Target: pyruvate/ketoisovalerate oxidoreductase catalytic domain-containing protein from Candidatus Lokiarchaeota archaeon, possibly one domain of it: MDQNYEVDDLISPMIPINDAHLVLGLEPLETLRNLRFISEQTVVIINTHCLFPRNVIIGSEKGKEYPSIGKIIDILDQIARRTISMDFNKLSEVEFKDSLYANTIILGVGAREYQDIFDKKLMIQFLSEFFGESDKNIEAFKLGYRLVNP
Starting binder, a 92-residue minibinder and the first parent: MPRRLSREEREEILREMRPMAIVLRPLGDEAVIQVPGRYRGRPYVVSLHYRRDEDGRWRFVGASLSPDGEPSFVYSAPPRETLAAILEALRR

A model of the two together, with the target as the first chain:
Amino acid sequence: MDQNYEVDDLISPMIPINDAHLVLGLEPLETLRNLRFISEQTVVIINTHCLFPRNVIIGSEKGKEYPSIGKIIDILDQIARRTISMDFNKLSEVEFKDSLYANTIILGVGAREYQDIFDKKLMIQFLSEFFGESDKNIEAFKLGYRLVNP
Amino acid sequence: MPRRLSREEREEILREMRPMAIVLRPLGDEAVIQVPGRYRGRPYVVSLHYRRDEDGRWRFVGASLSPDGEPSFVYSAPPRETLAAILEALRR
């Protein structure tokens, strides 16, 4: 009854016929690489904590100039339906004494925006099975889910 | 012939990859969640494919892991295993 195919020679660029609905920018520079998919239909959640190597700036090892975080946010504000920006690493540190939970907070924010794919109860159940029922990632997800008012 | 990642290679990359973004792209009756990330400095993209069923709910169809940032399709991973791989990558 269940037929699963492994079709390894299917080349999927799915033709991008629609704009992205949600972008979780765990790293700010990666969000720039996805700008072509961002439009007035897109909700962007972007972590303003930059993980650049310390010597990745303008110059030698820094063969390119990267926009500042502020400039990235300004661009997103001009084109996205909604941009939610925050230093999620700092929030994680404040709430949980460790920046380790930042990405899970971001996932919680994303789940609030698109519950059809990221069902809250299923995600919490899955996190509990995966990390353990008392793991801080569960509370980090819940924090993200409730972080931004409707 | 294009090089196919072995099951063991896919599992290692999914376990150890550092995710850089999560991108949701609807394509009509389909949706793709793309998770670009890095493993040992090289780019990879995890793609999760969903199809809208008759009730309007999104149903997981399959997942792929593509080296060098080029996506490909693999239609066999159950949703729990695929979601576990994303969550594991988020821990890194």
Every structure and every binding outcome described here is computed; nothing has been measured.

Q: Pro71 sits in a loop of the binder, where it only grazes the target's Ser12. Does p.Pro71Ser confer improved recognition of the target?

A: No; predicted recognition is essentially unaffected, and the parent stays as it was. Ser71 has no steady contact with the target. The modelled pose also shifts, and the binder's Leu87 loses its packing on the target's Phe130 and Phe131. A likely reason for the small effect is that the proline had little contact to lose, though the shift makes this hard to isolate.

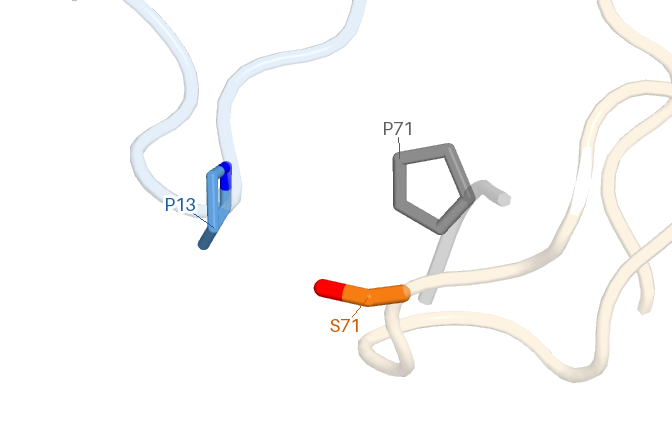
Close-up of p.Pro71Ser near the target's Pro13, with the old binder laid onto the new pose: old side chain gray, new one orange, target residue blue. Only one of the repeated predictions is pictured each time, with dashes for its possible hydrogen bonds; a bond that most other predictions lack is treated as absent in the text.

Q: Pro36 lies on the binder's second strand and makes only slight contact with the target's Glu30. Evaluate p.Pro36Phe: better binder, worse binder, or equivalent?

A: Better binder, by prediction, and the swap is carried forward into a new parent. Phe36 now packs on the target's Phe37, one aromatic ring against another. Elsewhere, the binder's Ile22 gains packing on the target's Leu26, while Leu87 loses its contact with Phe131. The likely reason is that a longer side chain reaches a part of the target that the compact proline leaves almost untouched.

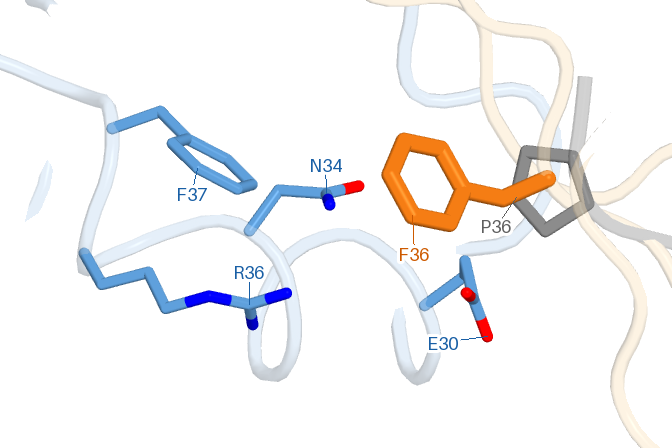
Close-up of p.Pro36Phe, with the target's Glu30, Asn34, Arg36 and Phe37 drawn.

Q: Arg91, near the binder's C-terminus, packs on the target's Phe131. Is p.Arg91Glu an upgrade over the parent for binding?

A: No, it's predicted to be a sideways move, and the parent keeps Arg91. Glu91 still packs on Phe131, even though the side chain's charge has flipped from positive to negative. The inference is that the contact here depends little on charge, since Phe131 is itself uncharged and either side chain can lie against it.

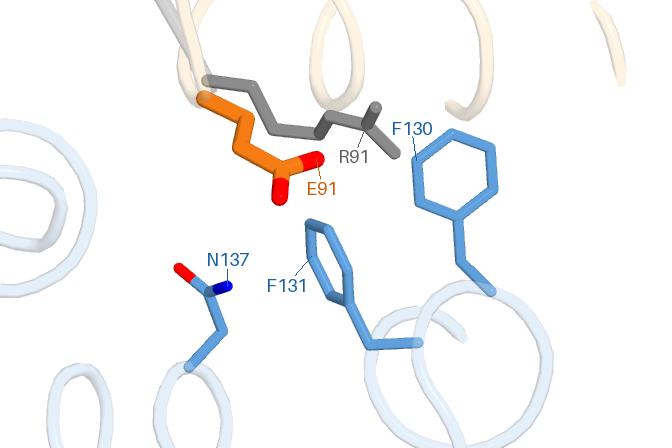
Close-up of p.Arg91Glu, with the target's Phe130, Phe131 and Asn137 drawn.

Q: This mutant carries two swaps, p.Arg18Glu and p.Pro71Leu. The binder's Arg18, on the first strand, forms a salt bridge with the target's Glu27; Pro71, in its loop, has no steady contact. Does the pair disrupt the binder's association with the target?

A: Yes, association is predicted to be disrupted, and neither swap is kept. Glu18 has no steady target contact, while Leu71 packs on the target's Ile15 and the binder's Phe36 gains packing on Asn34. The added contacts evidently don't compensate. A plausible reason is that Glu18 places a negative charge near the negative Glu27, but the swaps came together, so the blame can't be assigned firmly.

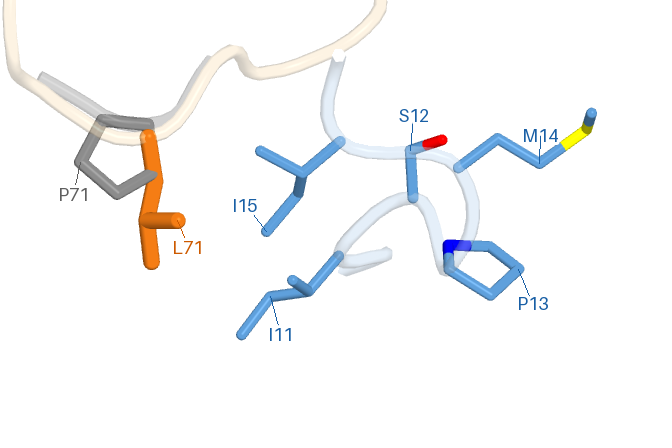
Close-up of p.Pro71Leu from the double mutant, with the target's Ser12, Pro13 and Ile15 among the residues drawn.

Q: Arg4, in a loop near the binder's N-terminus, packs on the target's Asp9 and forms a salt bridge with it. Does p.Arg4Gln confer improved recognition of the target?

A: No; predicted recognition is about the same, and the parent keeps Arg4. The neutral Gln4 gives up the salt bridge and only brushes the target's Val7. The pose shifts: the binder's Val74 gains packing on the target's Tyr5, and Arg25 loses its contact with Ala20. It seems that this charge pair adds little to the predicted binding, perhaps because contacts elsewhere make up for it.

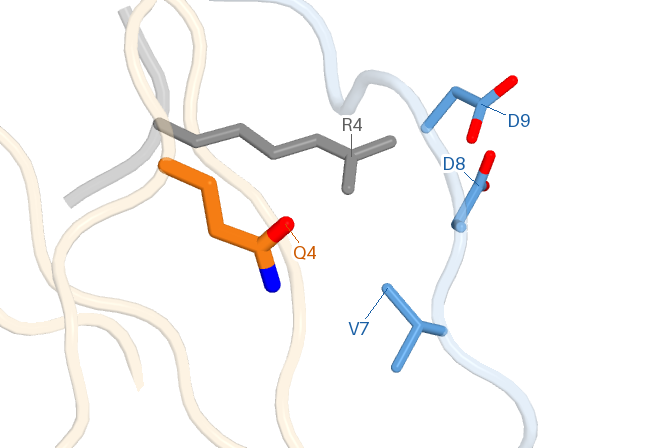
Close-up of p.Arg4Gln, with the target's Val7, Asp8 and Asp9 drawn.

Q: Ala21, on the binder's first strand, lightly touches the target's Leu24, Leu26 and Asn34. Evaluate p.Ala21Tyr: better binder, worse binder, or equivalent?

A: Equivalent, by prediction, so the parent is unchanged. Tyr21 packs on the target's Asn34 and Phe37 and forms a hydrogen bond with Asn34. The binder's Leu87 also gains packing on Phe131. Against that, Met20 loses its packing on Glu27 and Arg25 loses its contact with Ala20. A likely reading is that the large side chain's gains are offset by what its neighbors lose.

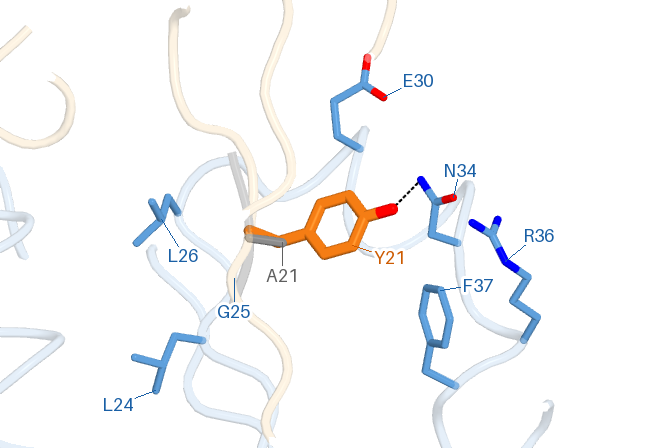
Close-up of p.Ala21Tyr, with the target's Leu24, Asn34 and Phe37 among the residues drawn.

Q: The parent's Phe36, on the second strand, packs on the target's Phe37. Is p.Phe36Gln an upgrade over the parent for binding?

A: No, it's a sideways move in the predictions, and Phe36 stays. Gln36 drops the packing on Phe37 and instead forms a hydrogen bond with the target's Asn34. The inference is that this spot accepts either an aromatic or a polar side chain, provided it is long enough to find a partner. An aromatic ring is therefore not strictly required here.

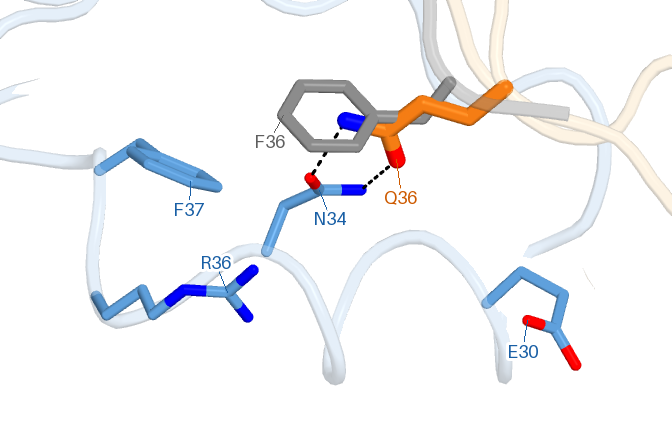
Close-up of p.Phe36Gln, with the target's Glu30, Asn34, Arg36 and Phe37 drawn.

Q: Met20, on the binder's first strand, pairs backbone to backbone with the target's Leu26 and Glu27, and its side chain packs on Glu27 and Glu30. Does p.Met20Pro disrupt the binder's association with the target?

A: Yes, association is predicted to be disrupted, and Met20 is retained. The model no longer settles on a reliable placement for the binder, so no new contacts can be described with any trust. The likely reason is that proline has no backbone N-H to offer as a hydrogen-bond donor, which makes it a poor choice in a strand that pairs with the target.

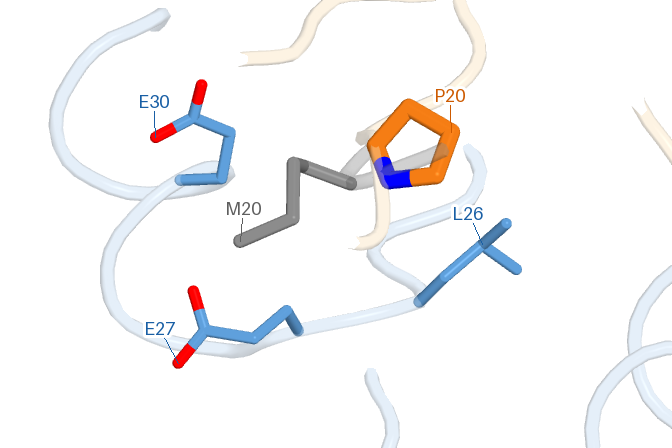
Close-up of p.Met20Pro, with the target's Leu26, Glu27 and Glu30 drawn.

Q: The binder's Leu24, on the first strand, pairs through its backbone with the target's His21 and Leu22, and packs on Leu22, Tyr114 and Ile117. Does p.Leu24Phe confer improved recognition of the target?

A: No, predicted recognition worsens, and the parent keeps Leu24. Phe24 preserves the backbone pairing but packs on the target's Leu22, Leu24 and Phe118, losing Tyr114 and Ile117. The pose shifts too: the binder's Arg80 loses its salt bridge with Glu129 and its packing on Phe126, and Leu87 leaves Leu127. Probably the bulkier ring fits this spot less well than leucine.

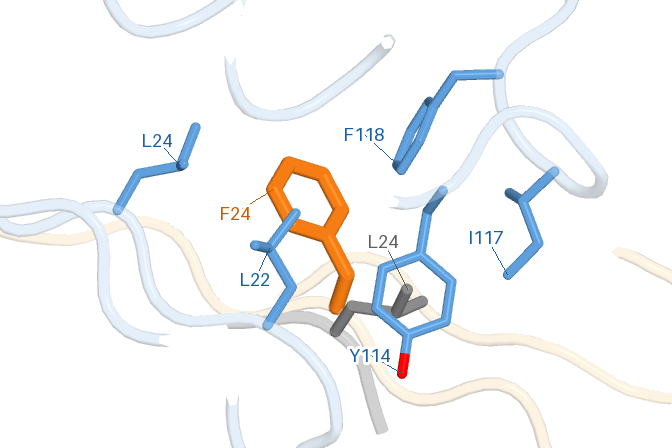
Close-up of p.Leu24Phe, with the target's Leu22, Leu24, Tyr114, Ile117 and Phe118 drawn.

Q: Met20 again: its backbone pairs with the target's Leu26 and Glu27, and its side chain packs on Glu27 and Glu30. Evaluate p.Met20Leu: better binder, worse binder, or equivalent?

A: Equivalent, by prediction, and Met20 stays. Leu20 reproduces all of those contacts. Around it, Phe36 gains packing on Asn34, while the binder loses Arg18's salt bridge with Glu27, Ile22's packing on Leu26 and Leu90's backbone hydrogen bond to Asn103. The likely reason for the close match is that leucine, another hydrophobic residue of similar size, leaves the strand pairing intact.

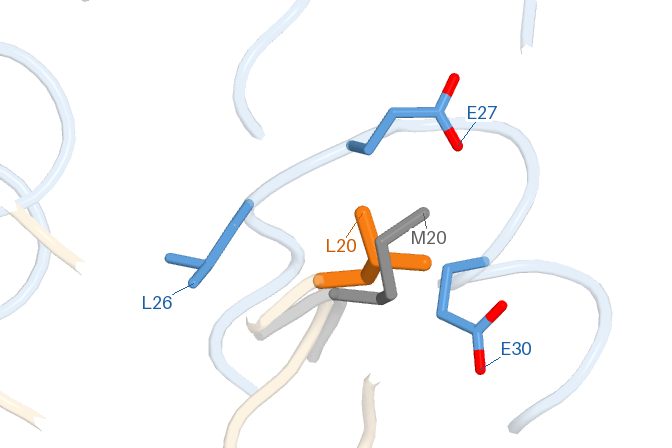
Close-up of p.Met20Leu, with the target's Leu26, Glu27 and Glu30 drawn.

Q: Two swaps arrive together, p.Ala21Leu and p.Glu88Arg. Ala21 lightly touches the target's Leu24, Leu26 and Asn34; Glu88, on the binder's second helix, packs on Phe130. Is the pair an upgrade over the parent for binding?

A: Yes, it's a predicted upgrade, and both swaps enter the new parent. Leu21 packs on the target's Val23, Thr31 and Asn34, whereas Arg88 packs on Phe130 just as Glu88 did. The visible change suggests that leucine's added hydrophobic surface helps, but this mutant can't separate its effect from that of the charge reversal at position 88.

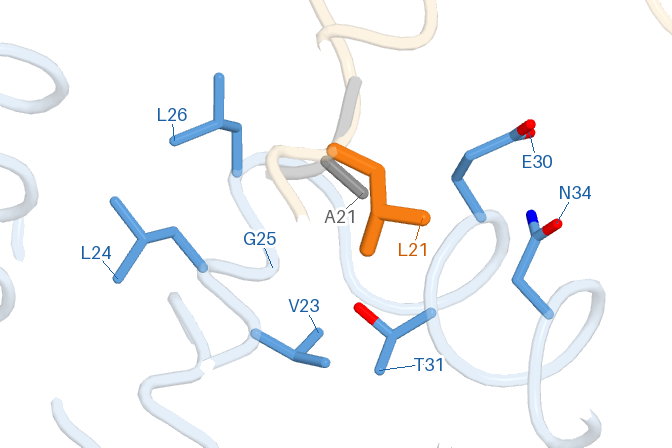
Close-up of p.Ala21Leu from the double mutant, with the target's Val23, Thr31 and Asn34 among the residues drawn.

Q: The parent's Arg88, on the second helix, packs on the target's Phe130. Does p.Arg88Ala disrupt the binder's association with the target?

A: No, association is predicted to be unaffected, and Arg88 remains in the parent. Ala88 still packs on Phe130 despite its much smaller, uncharged side chain. The inference is that arginine's length and positive charge contribute little at this position. Whether removing the earlier glutamate helped is a separate question that this swap leaves open.

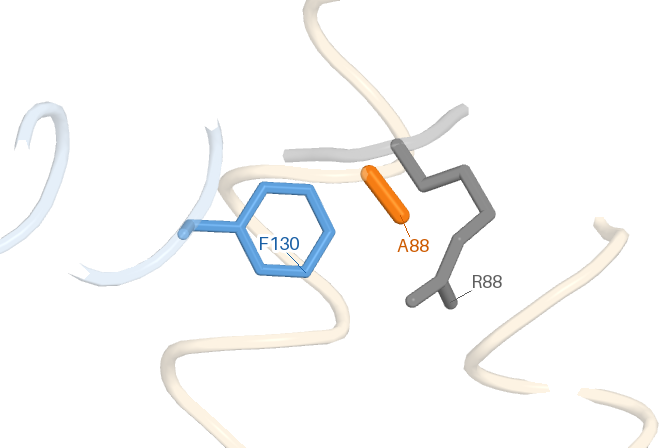
Close-up of p.Arg88Ala, with the target's Phe130 drawn.

Q: Another double mutant combines p.Val74Ala and p.Leu90Ala. Val74, in a loop, grazes the target's Val7, Asp8, Asp9 and Ile11; Leu90, on the second helix, packs on Asn103 and makes a backbone hydrogen bond to it. Does the pair confer improved recognition of the target?

A: No; predicted recognition is about the same, and neither swap is kept. Ala74 has no steady contact and Ala90 only skims Leu100. The pose shifts, with Leu87 gaining Leu107 but losing Phe126 and Phe130, and Arg91 losing Phe131. Perhaps the shifted pose compensates for the trimmed side chains, but the contacts don't clearly explain the tie.

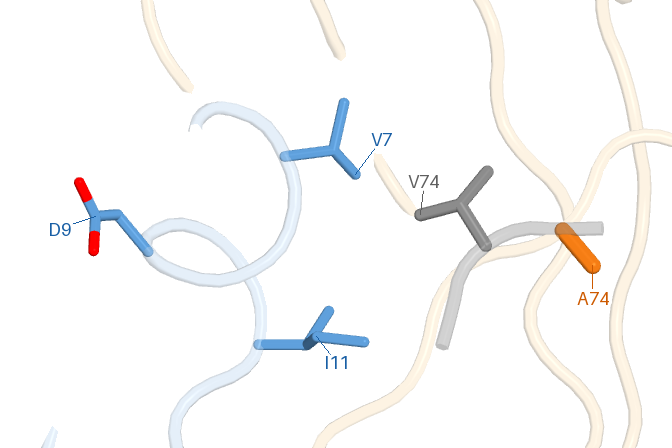
Close-up of p.Val74Ala from the double mutant, with the target's Val7, Asp9 and Ile11 drawn.

Q: Pro26, at the end of the binder's first strand, packs on the target's His21. Evaluate p.Pro26Ile: better binder, worse binder, or equivalent?

A: Better binder, and by a large predicted margin; Ile26 joins the parent. It keeps the packing on His21, adds packing on Tyr114, and makes a backbone hydrogen bond to His21. Elsewhere, Arg91 gains packing on Asn137. The likely reason is that isoleucine restores the backbone N-H that proline lacks while also offering a hydrophobic side chain.

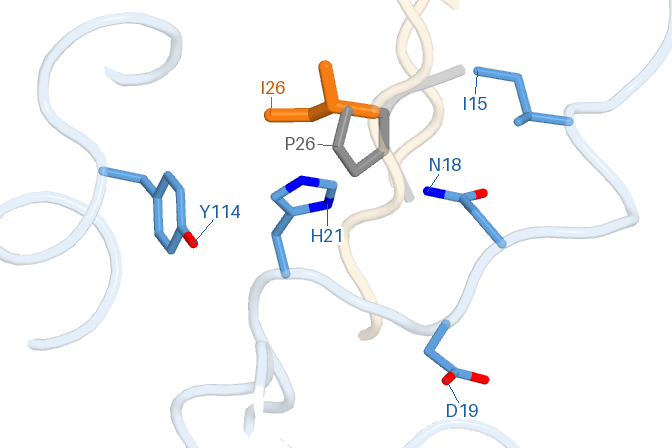
Close-up of p.Pro26Ile, with the target's Ile15, Asn18, Asp19, His21 and Tyr114 drawn.

Q: p.Leu24Phe is now tried in the new parent, together with p.Arg92Lys. Leu24 pairs with His21 and Leu22 and packs on Leu22, Tyr114 and Ile117; Arg92, at the C-terminus, has no steady contact. Is the pair an upgrade over the parent for binding?

A: No, it's a predicted downgrade, and both swaps are dropped. Phe24 keeps the backbone pairing and packs on Leu22 and Phe118, but again loses Tyr114 and Ile117. Lys92 merely touches Asn103, and Arg88 gains packing on Phe130. The size of the ring is again the likelier problem, though the lysine's share isn't isolated.

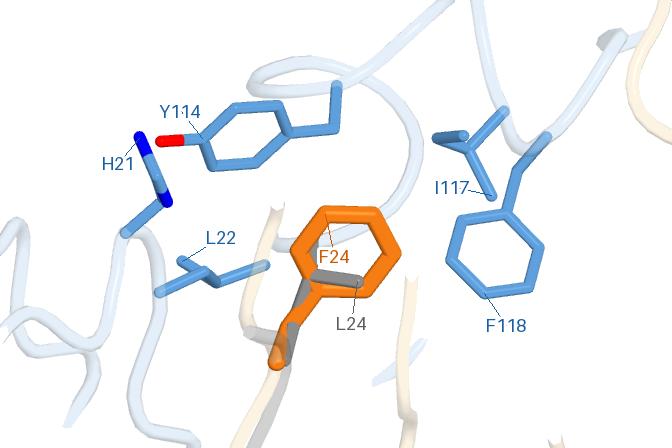
Close-up of p.Leu24Phe from the double mutant, with the target's His21, Leu22, Tyr114, Ile117 and Phe118 drawn.

Q: Ala77 lies in a loop just before the binder's second helix and has no steady contact with the target. Does p.Ala77Leu disrupt the binder's association with the target?

A: No, association is predicted to be promoted, and Leu77 is carried forward. Yet Leu77 has no steady target contact either, so the contacts don't explain the gain. Any benefit would have to be indirect, and nothing here shows how it arises.

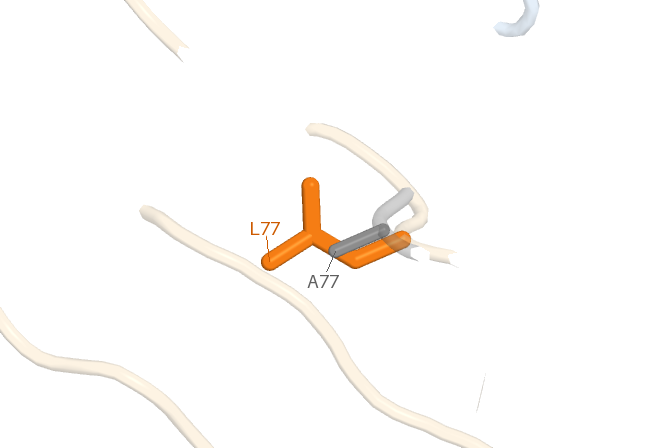
Close-up of p.Ala77Leu, where no target residue is close enough to be drawn.

Q: Which design stands as the overall best?

A: It is the parent that now carries p.Pro36Phe, p.Ala21Leu, p.Glu88Arg, p.Pro26Ile and p.Ala77Leu. It is predicted to bind far better than the starting binder, with a confidently modelled interface.

Final binder: MPRRLSREEREEILREMRPMLIVLRILGDEAVIQVFGRYRGRPYVVSLHYRRDEDGRWRFVGASLSPDGEPSFVYSLPPRETLAAILRALRR

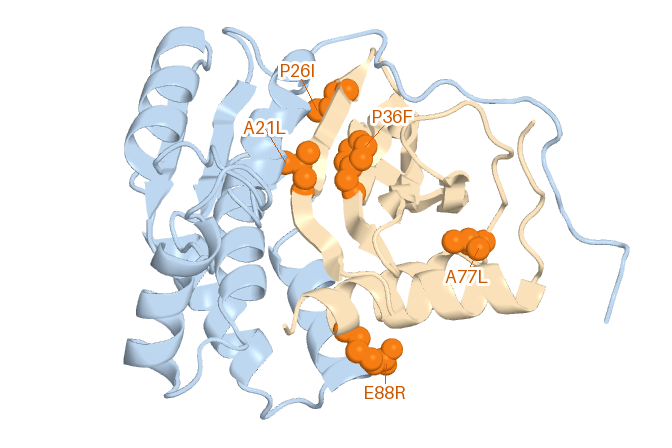
The whole final complex, with the target pale blue, the binder pale orange, and the side chains that differ from the start shown as orange spheres.

Q: What does this target want from a binder?

A: The predictions favor a first strand that pairs with the target's exposed edge, His21 to Glu27. Binder position 20 suits methionine or leucine, while proline is to be avoided. Position 24 favors leucine over phenylalanine, and position 26 strongly favors isoleucine over proline. At position 21, leucine looks promising, but its gain came with a swap at 88; tyrosine only matches alanine.

At position 36, phenylalanine or glutamine serves about equally, and the phenylalanine is predicted to beat proline. On the second helix, hydrophobic residues such as Leu83 and Leu87 face the target's Phe126, Phe130 and Phe131, though neither was varied. Position 88 tolerates arginine or alanine, and position 91 arginine or glutamate.

Charge matters unevenly. Losing Arg4's salt bridge costs little in the predictions, but a glutamate at position 18, facing Glu27, is best avoided, with the caveat that it was tried only alongside another swap. Leucine at position 77 is favored for reasons the contacts don't reveal.